Our target was the IIa component of a bacterial PTS system.

Target sequence: MTEEQEKFMEENVFPIISLAGESKSLAYEALRLAKENKFDEAEEKMKEADSLLLKSHEFQTNLISREADGEKIEITMLFVHAQDHLMTAMSEKNLIKEMIDILKQK

Starting minibinder sequence: SRTREELRREQRQRLEALAVAKELLHRAFNLAIEAAKIIRKGGADDEFFDRLYGTLNALARRVRGDPDARAEVEDVIALLRELERA

Folding the sequences together gives this model.
Amino acid sequence: MTEEQEKFMEENVFPIISLAGESKSLAYEALRLAKENKFDEAEEKMKEADSLLLKSHEFQTNLISREADGEKIEITMLFVHAQDHLMTAMSEKNLIKEMIDILKQK
Amino acid sequence: SRTREELRREQRQRLEALAVAKELLHRAFNLAIEAAKIIRKGGADDEFFDRLYGTLNALARRVRGDPDARAEVEDVIALLRELERA
């Protein structure tokens, strides 16, 4: 990987992975808090997780817009991995939200 | 040493495998989210859980060549087992 490609990944792709991973961590922390009946704290952690996912998605959307505007963006295994990280983090957060809602009903 | 054609074929195969794993993960999470909604509404019995885990375990077997994807499906199953006990 060239130095220019490495800088592109650090600035445009790694943030997708990093923010999605942090969001997933916060969602699991929220679930732990909900199991302890700390529902207000769990909701605060879920709001933080949502904010980080939004930021991660904004990086992905920015790349899509740049490609639509004619910038040639090379599809790499790392870029595919970053998209998978974002998708799984979003899905896991949504599942955890359903679990927290069930725990609140008990 | 490997030829250029062999390297291209190997990259194509890896990309295809990632696409398959992504699709299976998407199906697993969607199934789990819909299952959680049914559980929340009180619509789940033992037969429901047997079918749910049967399907999720089948998906986990299909991604076993991708350790990250398999771990995610197994995490989904673990979360749902917690819901069943709750």

Every structure and outcome here was predicted by a model, and none was tested by experiment.

We began with L79W, in the binder's third helix, where leucine rested against the target's Y28, L95 and M99. With L79W, the predicted affinity fell sharply. The model could no longer place the binder with confidence, which suggested that tryptophan was too bulky for this hydrophobic patch.

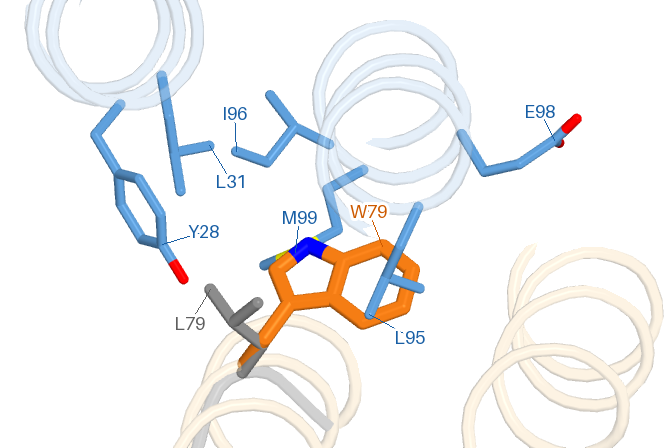
L79W is overlaid on the parent pose, with the old side chain in gray, the new one in orange, and target residues including Y28, L95 and M99 in blue. Only one of the repeated predictions is pictured each time, with dashes for its possible hydrogen bonds; only those that persist from model to model count as bonds in the text.

Next came H26L+R40L, both in the first helix. H26 touched target M87, while R40 formed a salt bridge with target E98 and lay against I102 and Q105. The takeaway for this pair was that predicted binding deteriorated. No reliable pose emerged. Losing the salt bridge was a plausible cost, but either mutation could have been responsible.

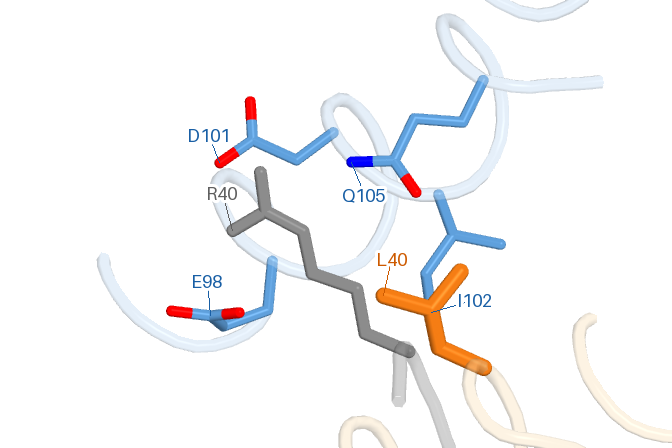
R40L is shown with target E98, D101, I102 and Q105.

A36F replaced a small first-helix residue that sat against target E98. The model's call for A36F was that binding was down, and by a lot. It found no convincing arrangement of the two proteins, probably because a phenyl ring could not fit where a methyl group had been.

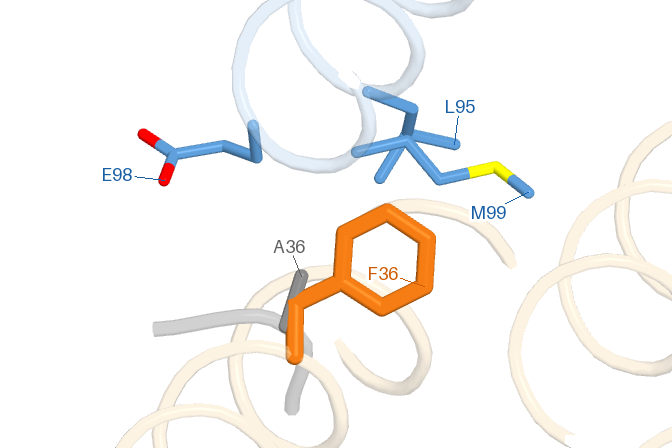
A36F is shown with target L95, E98 and M99.

Earlier in that helix, L18I changed a leucine that contacted target M77 and V80. L18I was predicted to be neutral for binding, so the parent sequence stayed. The isoleucine made no consistent contact with the target, which implied that the leucine's contacts had contributed little.

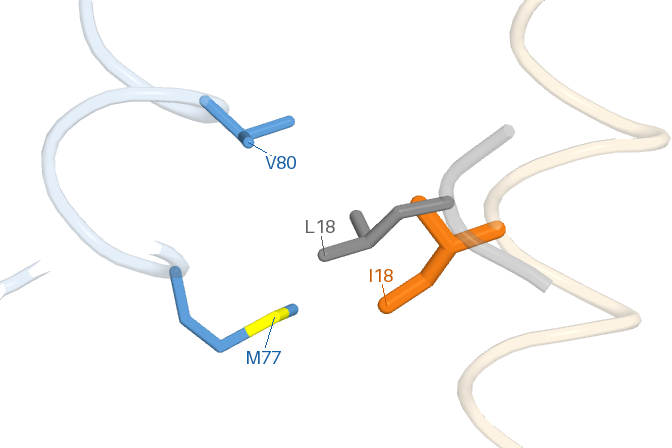
L18I appears beside target M77 and V80.

F29K+D68R introduced two positive side chains. In the first helix, F29 lay across target T88, S91 and E92, while D68, in the third, had no regular partner on the target. For this variant, the model expected binding to fall steeply. It could not settle on a pose. My suspicion fell on placing a charge where a hydrophobic ring had packed, although F29K was not tested alone.

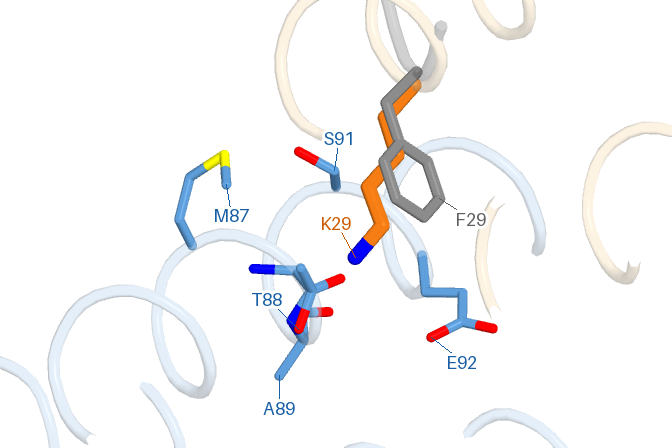
F29K is overlaid on the parent pose, near target T88, S91 and E92.

D75R reversed a charge in the third helix, where the aspartate sat close to the target's similarly negative E92. With D75R applied, modelled binding was enhanced, and this variant became the parent sequence. The arginine formed a salt bridge with target E92 and leaned on Y28, while binder R40 gained a backbone hydrogen bond to target Q105. Turning repulsion into attraction apparently outweighed bringing the arginine near the target's positive K24.

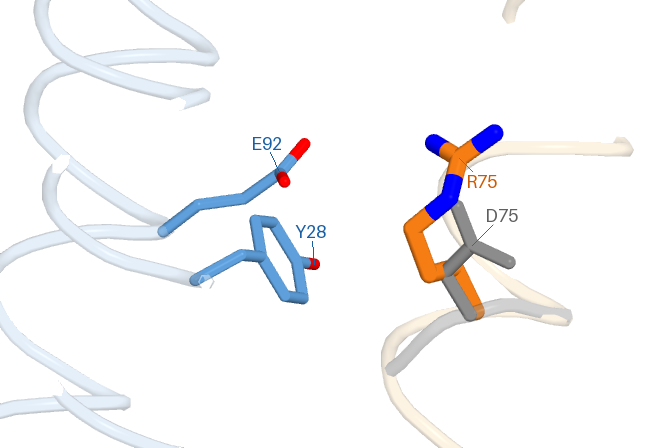
D75R is shown with target Y28 and E92.

On that background, K37L+E72L removed two charges. Binder K37 touched target E98, and third-helix E72 formed a salt bridge with target K24, contacted T88 and sat near E92. With these mutations, the computed affinity fell. L37 only grazed target E98, and L72 kept just the T88 contact. Elsewhere, binder K22 reached target M87, and binder F29 lost target T88. The missing bridge to K24 may have cost more than relieving the repulsion from E92 returned.

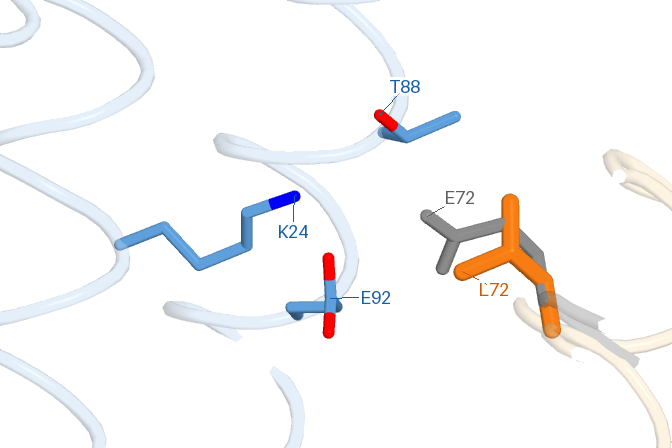
E72L is shown among target K24, T88 and E92.

A36S+R75Y changed the alanine beside target E98 and the arginine that engaged target Y28 and E92. Here the takeaway was that predicted binding worsened. The serine only brushed the target, and the tyrosine kept Y28 but gave up the salt bridge, a likely source of the decline. Binder R40 and L79 also lost contact with target D101 and Y28, respectively.

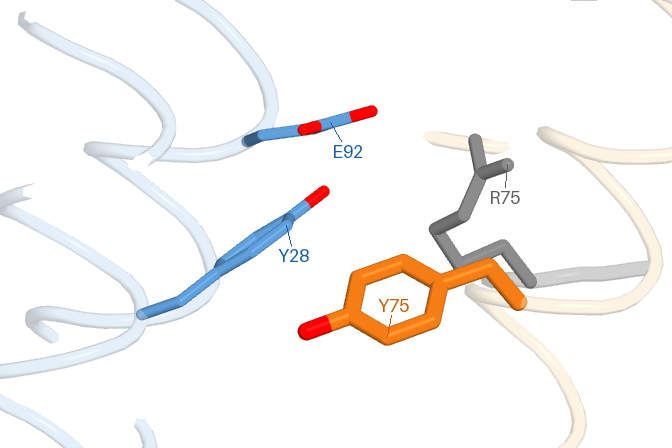
R75Y appears beside target Y28 and E92.

L18A+K22Q took us back to the first helix. L18 rested on target M77 and V80, while K22 by then only skimmed target Q83, D84 and M87. The model's call was that binding was up, and both mutations entered the parent sequence. A18 had no lasting target contact, but Q22 settled against target D84. Glutamine may have fitted that spot better than the longer lysine, though the two mutations were not separated.

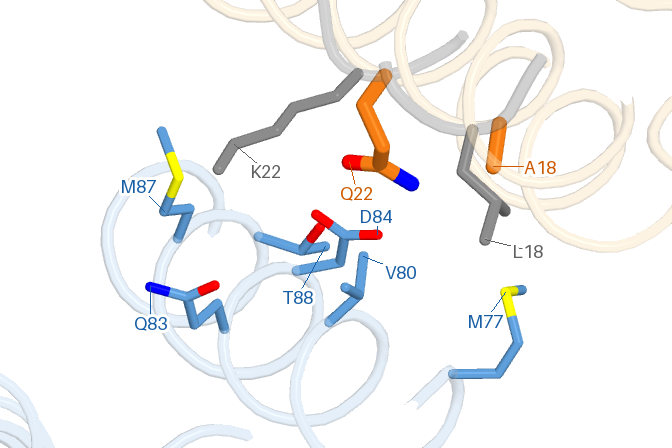
L18A+K22Q is shown with target residues including M77, V80, D84 and M87.

In the same helix, L15S+L25T made two leucines polar. L15 contacted target M77 and V80, and L25 lightly touched target T88. The pair was predicted to be neutral for binding and was not kept. Neither new residue held a contact, although binder Q22 gained a hydrogen bond to target D84. Either the leucines mattered little or that bond offset their loss.

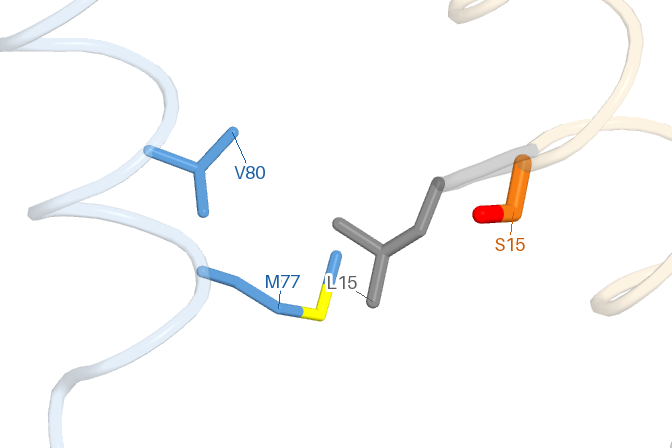
L15S is shown with target M77 and V80.

A32V+L79H approached one patch from two helices. Binder A32 touched target L95, and L79 touched target Y28, L95 and M99. For this variant, the model expected binding to fall a long way. The binder's placement became uncertain. A polar histidine ring probably suited the patch poorly, and valine may have added crowding.

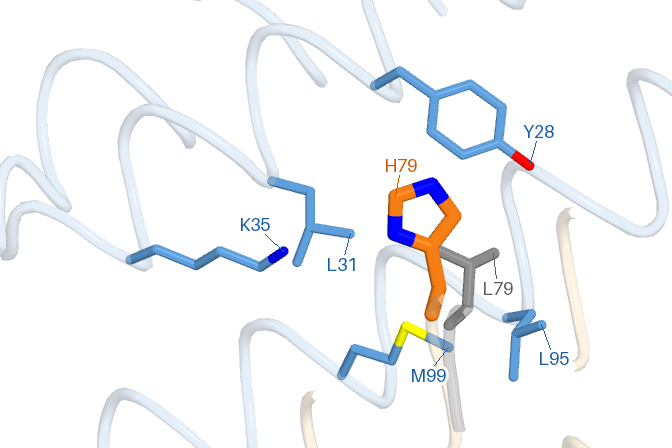
L79H is shown among target residues including Y28, L95 and M99.

R75E+E82Q altered two salt bridges from the third helix, one from R75 to target E92 and one from E82 to target K35. With these mutations applied, modelled binding was reduced. E75 still lay against target Y28 and hydrogen-bonded to it, but put a negative charge back beside E92. Q82 held target K35 through a hydrogen bond. Those bonds seemed a poor exchange for two complementary charge pairs.

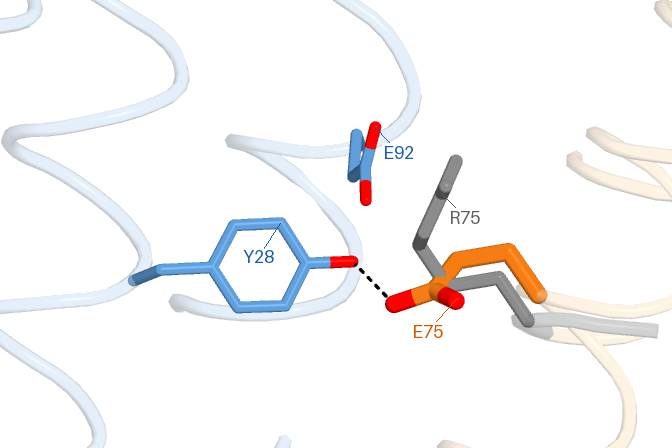
R75E appears with target Y28 and E92.

Q22E put an acid in place of the binder amide that rested on target D84. With Q22E, the predicted affinity dropped. The glutamate now held its negative charge close to that aspartate. Because the side chain's shape hardly changed and nothing else was mutated, repulsion was the natural explanation.

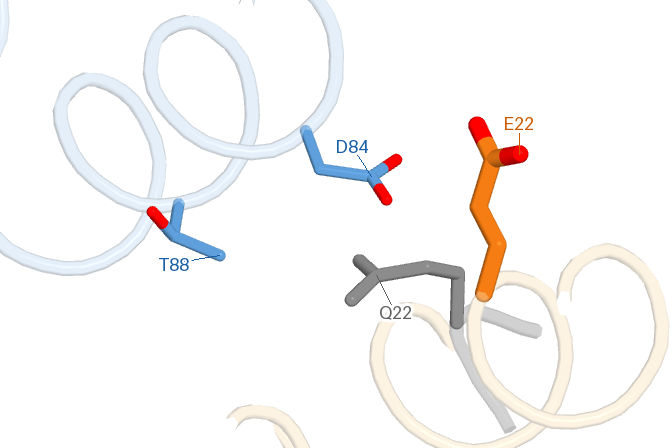
Q22E is shown with target D84 and T88.

Then came L79Y+A86M. L79 sat against target Y28, L95 and M99, and A86, at the binder's tail, made a backbone hydrogen bond to target K106. The takeaway was that predicted binding deteriorated badly. Yet Y79 hydrogen-bonded to target E92 and kept L95 and M99, while M86 retained its backbone bond and added target M99, I102 and L103. Binder E82 also reached M99. The contacts did not readily explain so large a drop, though target Y28 lost its packing against both binder positions 75 and 79.

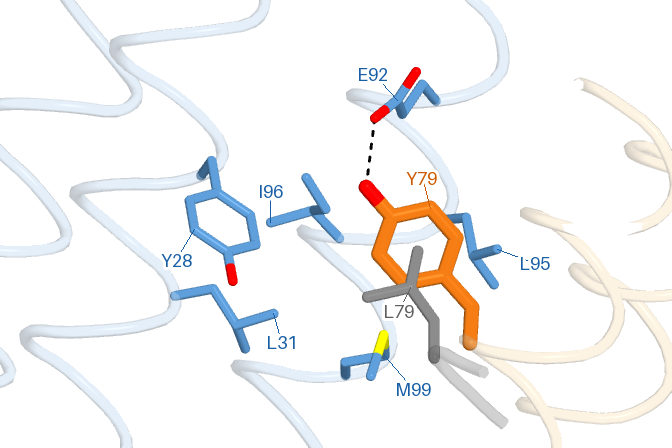
L79Y is shown with target residues including Y28, E92, L95 and M99.

A36Y+R40Y put two tyrosines a helical turn apart. A36 touched target E98, while R40 bridged to that glutamate and contacted target D101, I102 and Q105. The model's call was that binding was far down. There was no trustworthy pose to inspect, but the result echoed A36F, so crowding at position 36 was plausible, perhaps compounded by losing the arginine.

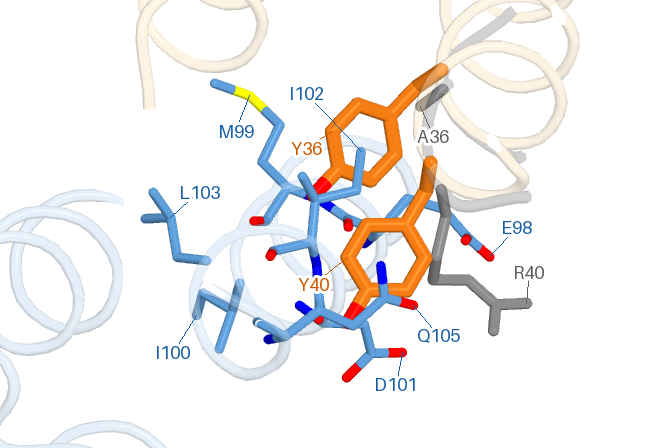
A36Y+R40Y is overlaid on the parent pose, near target E98, D101, I102 and Q105.

H26Q+A86V changed a histidine that by then scarcely reached target M87 and S91, along with the terminal alanine and its backbone bond to target K106. The pair was predicted to be strongly favorable for binding and joined the parent sequence. Q26 lay against target M87 and hydrogen-bonded to S91, and binder Q22 also gained M87. V86 traded the backbone bond for packing against target L103 and K106. A flexible amide and a larger hydrophobic tail could each have helped, so neither earned sole credit.

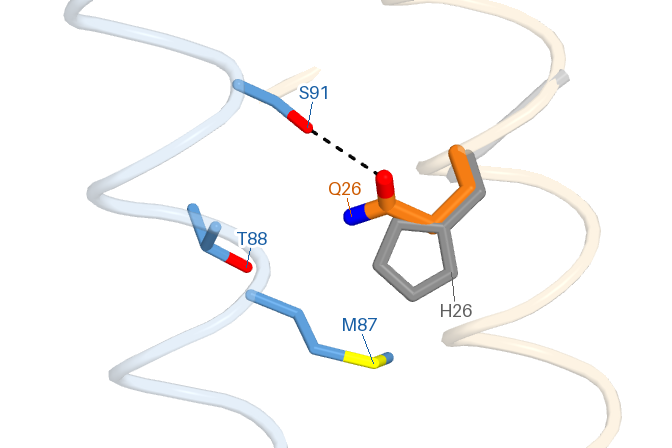
H26Q is shown with target M87, T88 and S91.

A36Q+L79Y replaced the alanine facing target E98 and the leucine that now contacted target Y28 and M99. For this variant, the model expected binding to fall heavily. It gave no dependable complex. Both positions had fared poorly with larger residues before, so a lack of room again seemed likely.

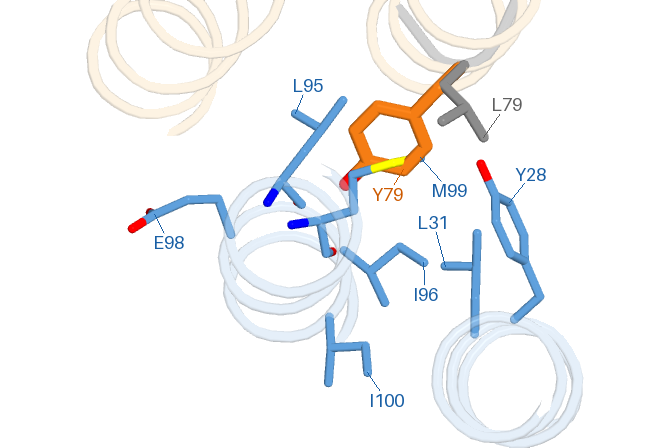
L79Y is overlaid on the parent pose, near target Y28, L95 and M99.

F29L+N57R changed the ring lying on target T88, S91 and E92, plus a second-helix asparagine with no stable target contact. With these mutations applied, modelled binding was maintained, and the parent sequence stayed. L29 kept target S91 and E92, R57 found no partner, and binder Q22 lost target M87. Set beside the lysine variant, this suggested that hydrophobicity mattered more than aromaticity at position 29.

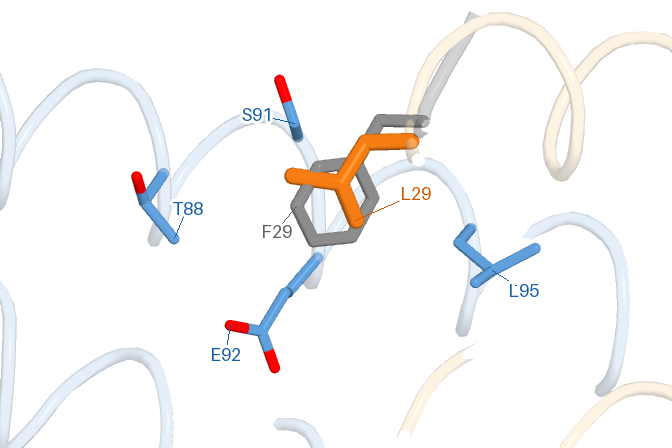
F29L is shown with target T88, S91, E92 and L95.

The best design overall therefore carried L18A+K22Q+H26Q+D75R+A86V. It was predicted to bind far better than the starting design, with a confidently modelled interface.

Final sequence: SRTREELRREQRQRLEAAAVAQELLQRAFNLAIEAAKIIRKGGADDEFFDRLYGTLNALARRVRGDPDARAEVERVIALLRELERV

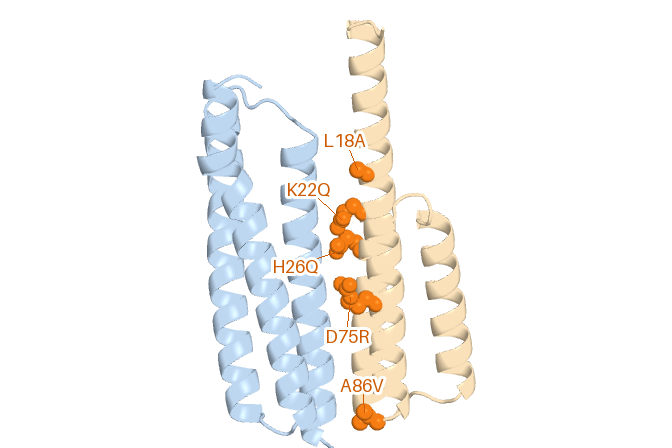
The final complex is shown with the target in pale blue, the binder in pale orange, and side chains that differ from the start as orange spheres.

So what did this target want from a binder? The predictions favored an interface carried by the first and third helices, with a closely fitted hydrophobic center. That meant leucine at binder position 79 against target Y28 and M99, phenylalanine or leucine at 29, and a small alanine at 36. Binder A32, I33 and L83 completed the packing around target L95, M99 and I102.

Around that center, the predictions favored neutral glutamines at binder positions 22 and 26, facing target D84, M87, T88 and S91, and valine at 86 against target L103 and K106. They also favored keeping glutamates at 72 and 82, opposite target K24 and K35, and arginines at 40 and 75. Both arginines still packed against the target in the final model, although their salt bridges no longer appeared. Many of these preferences came from paired mutations, so they were less certain individually.

Binder positions 15 and 18 seemed forgiving. What the predictions warned against was a ring at 79, bulk at 36, a negative charge at 22 or 75, and probably a positive charge at 29.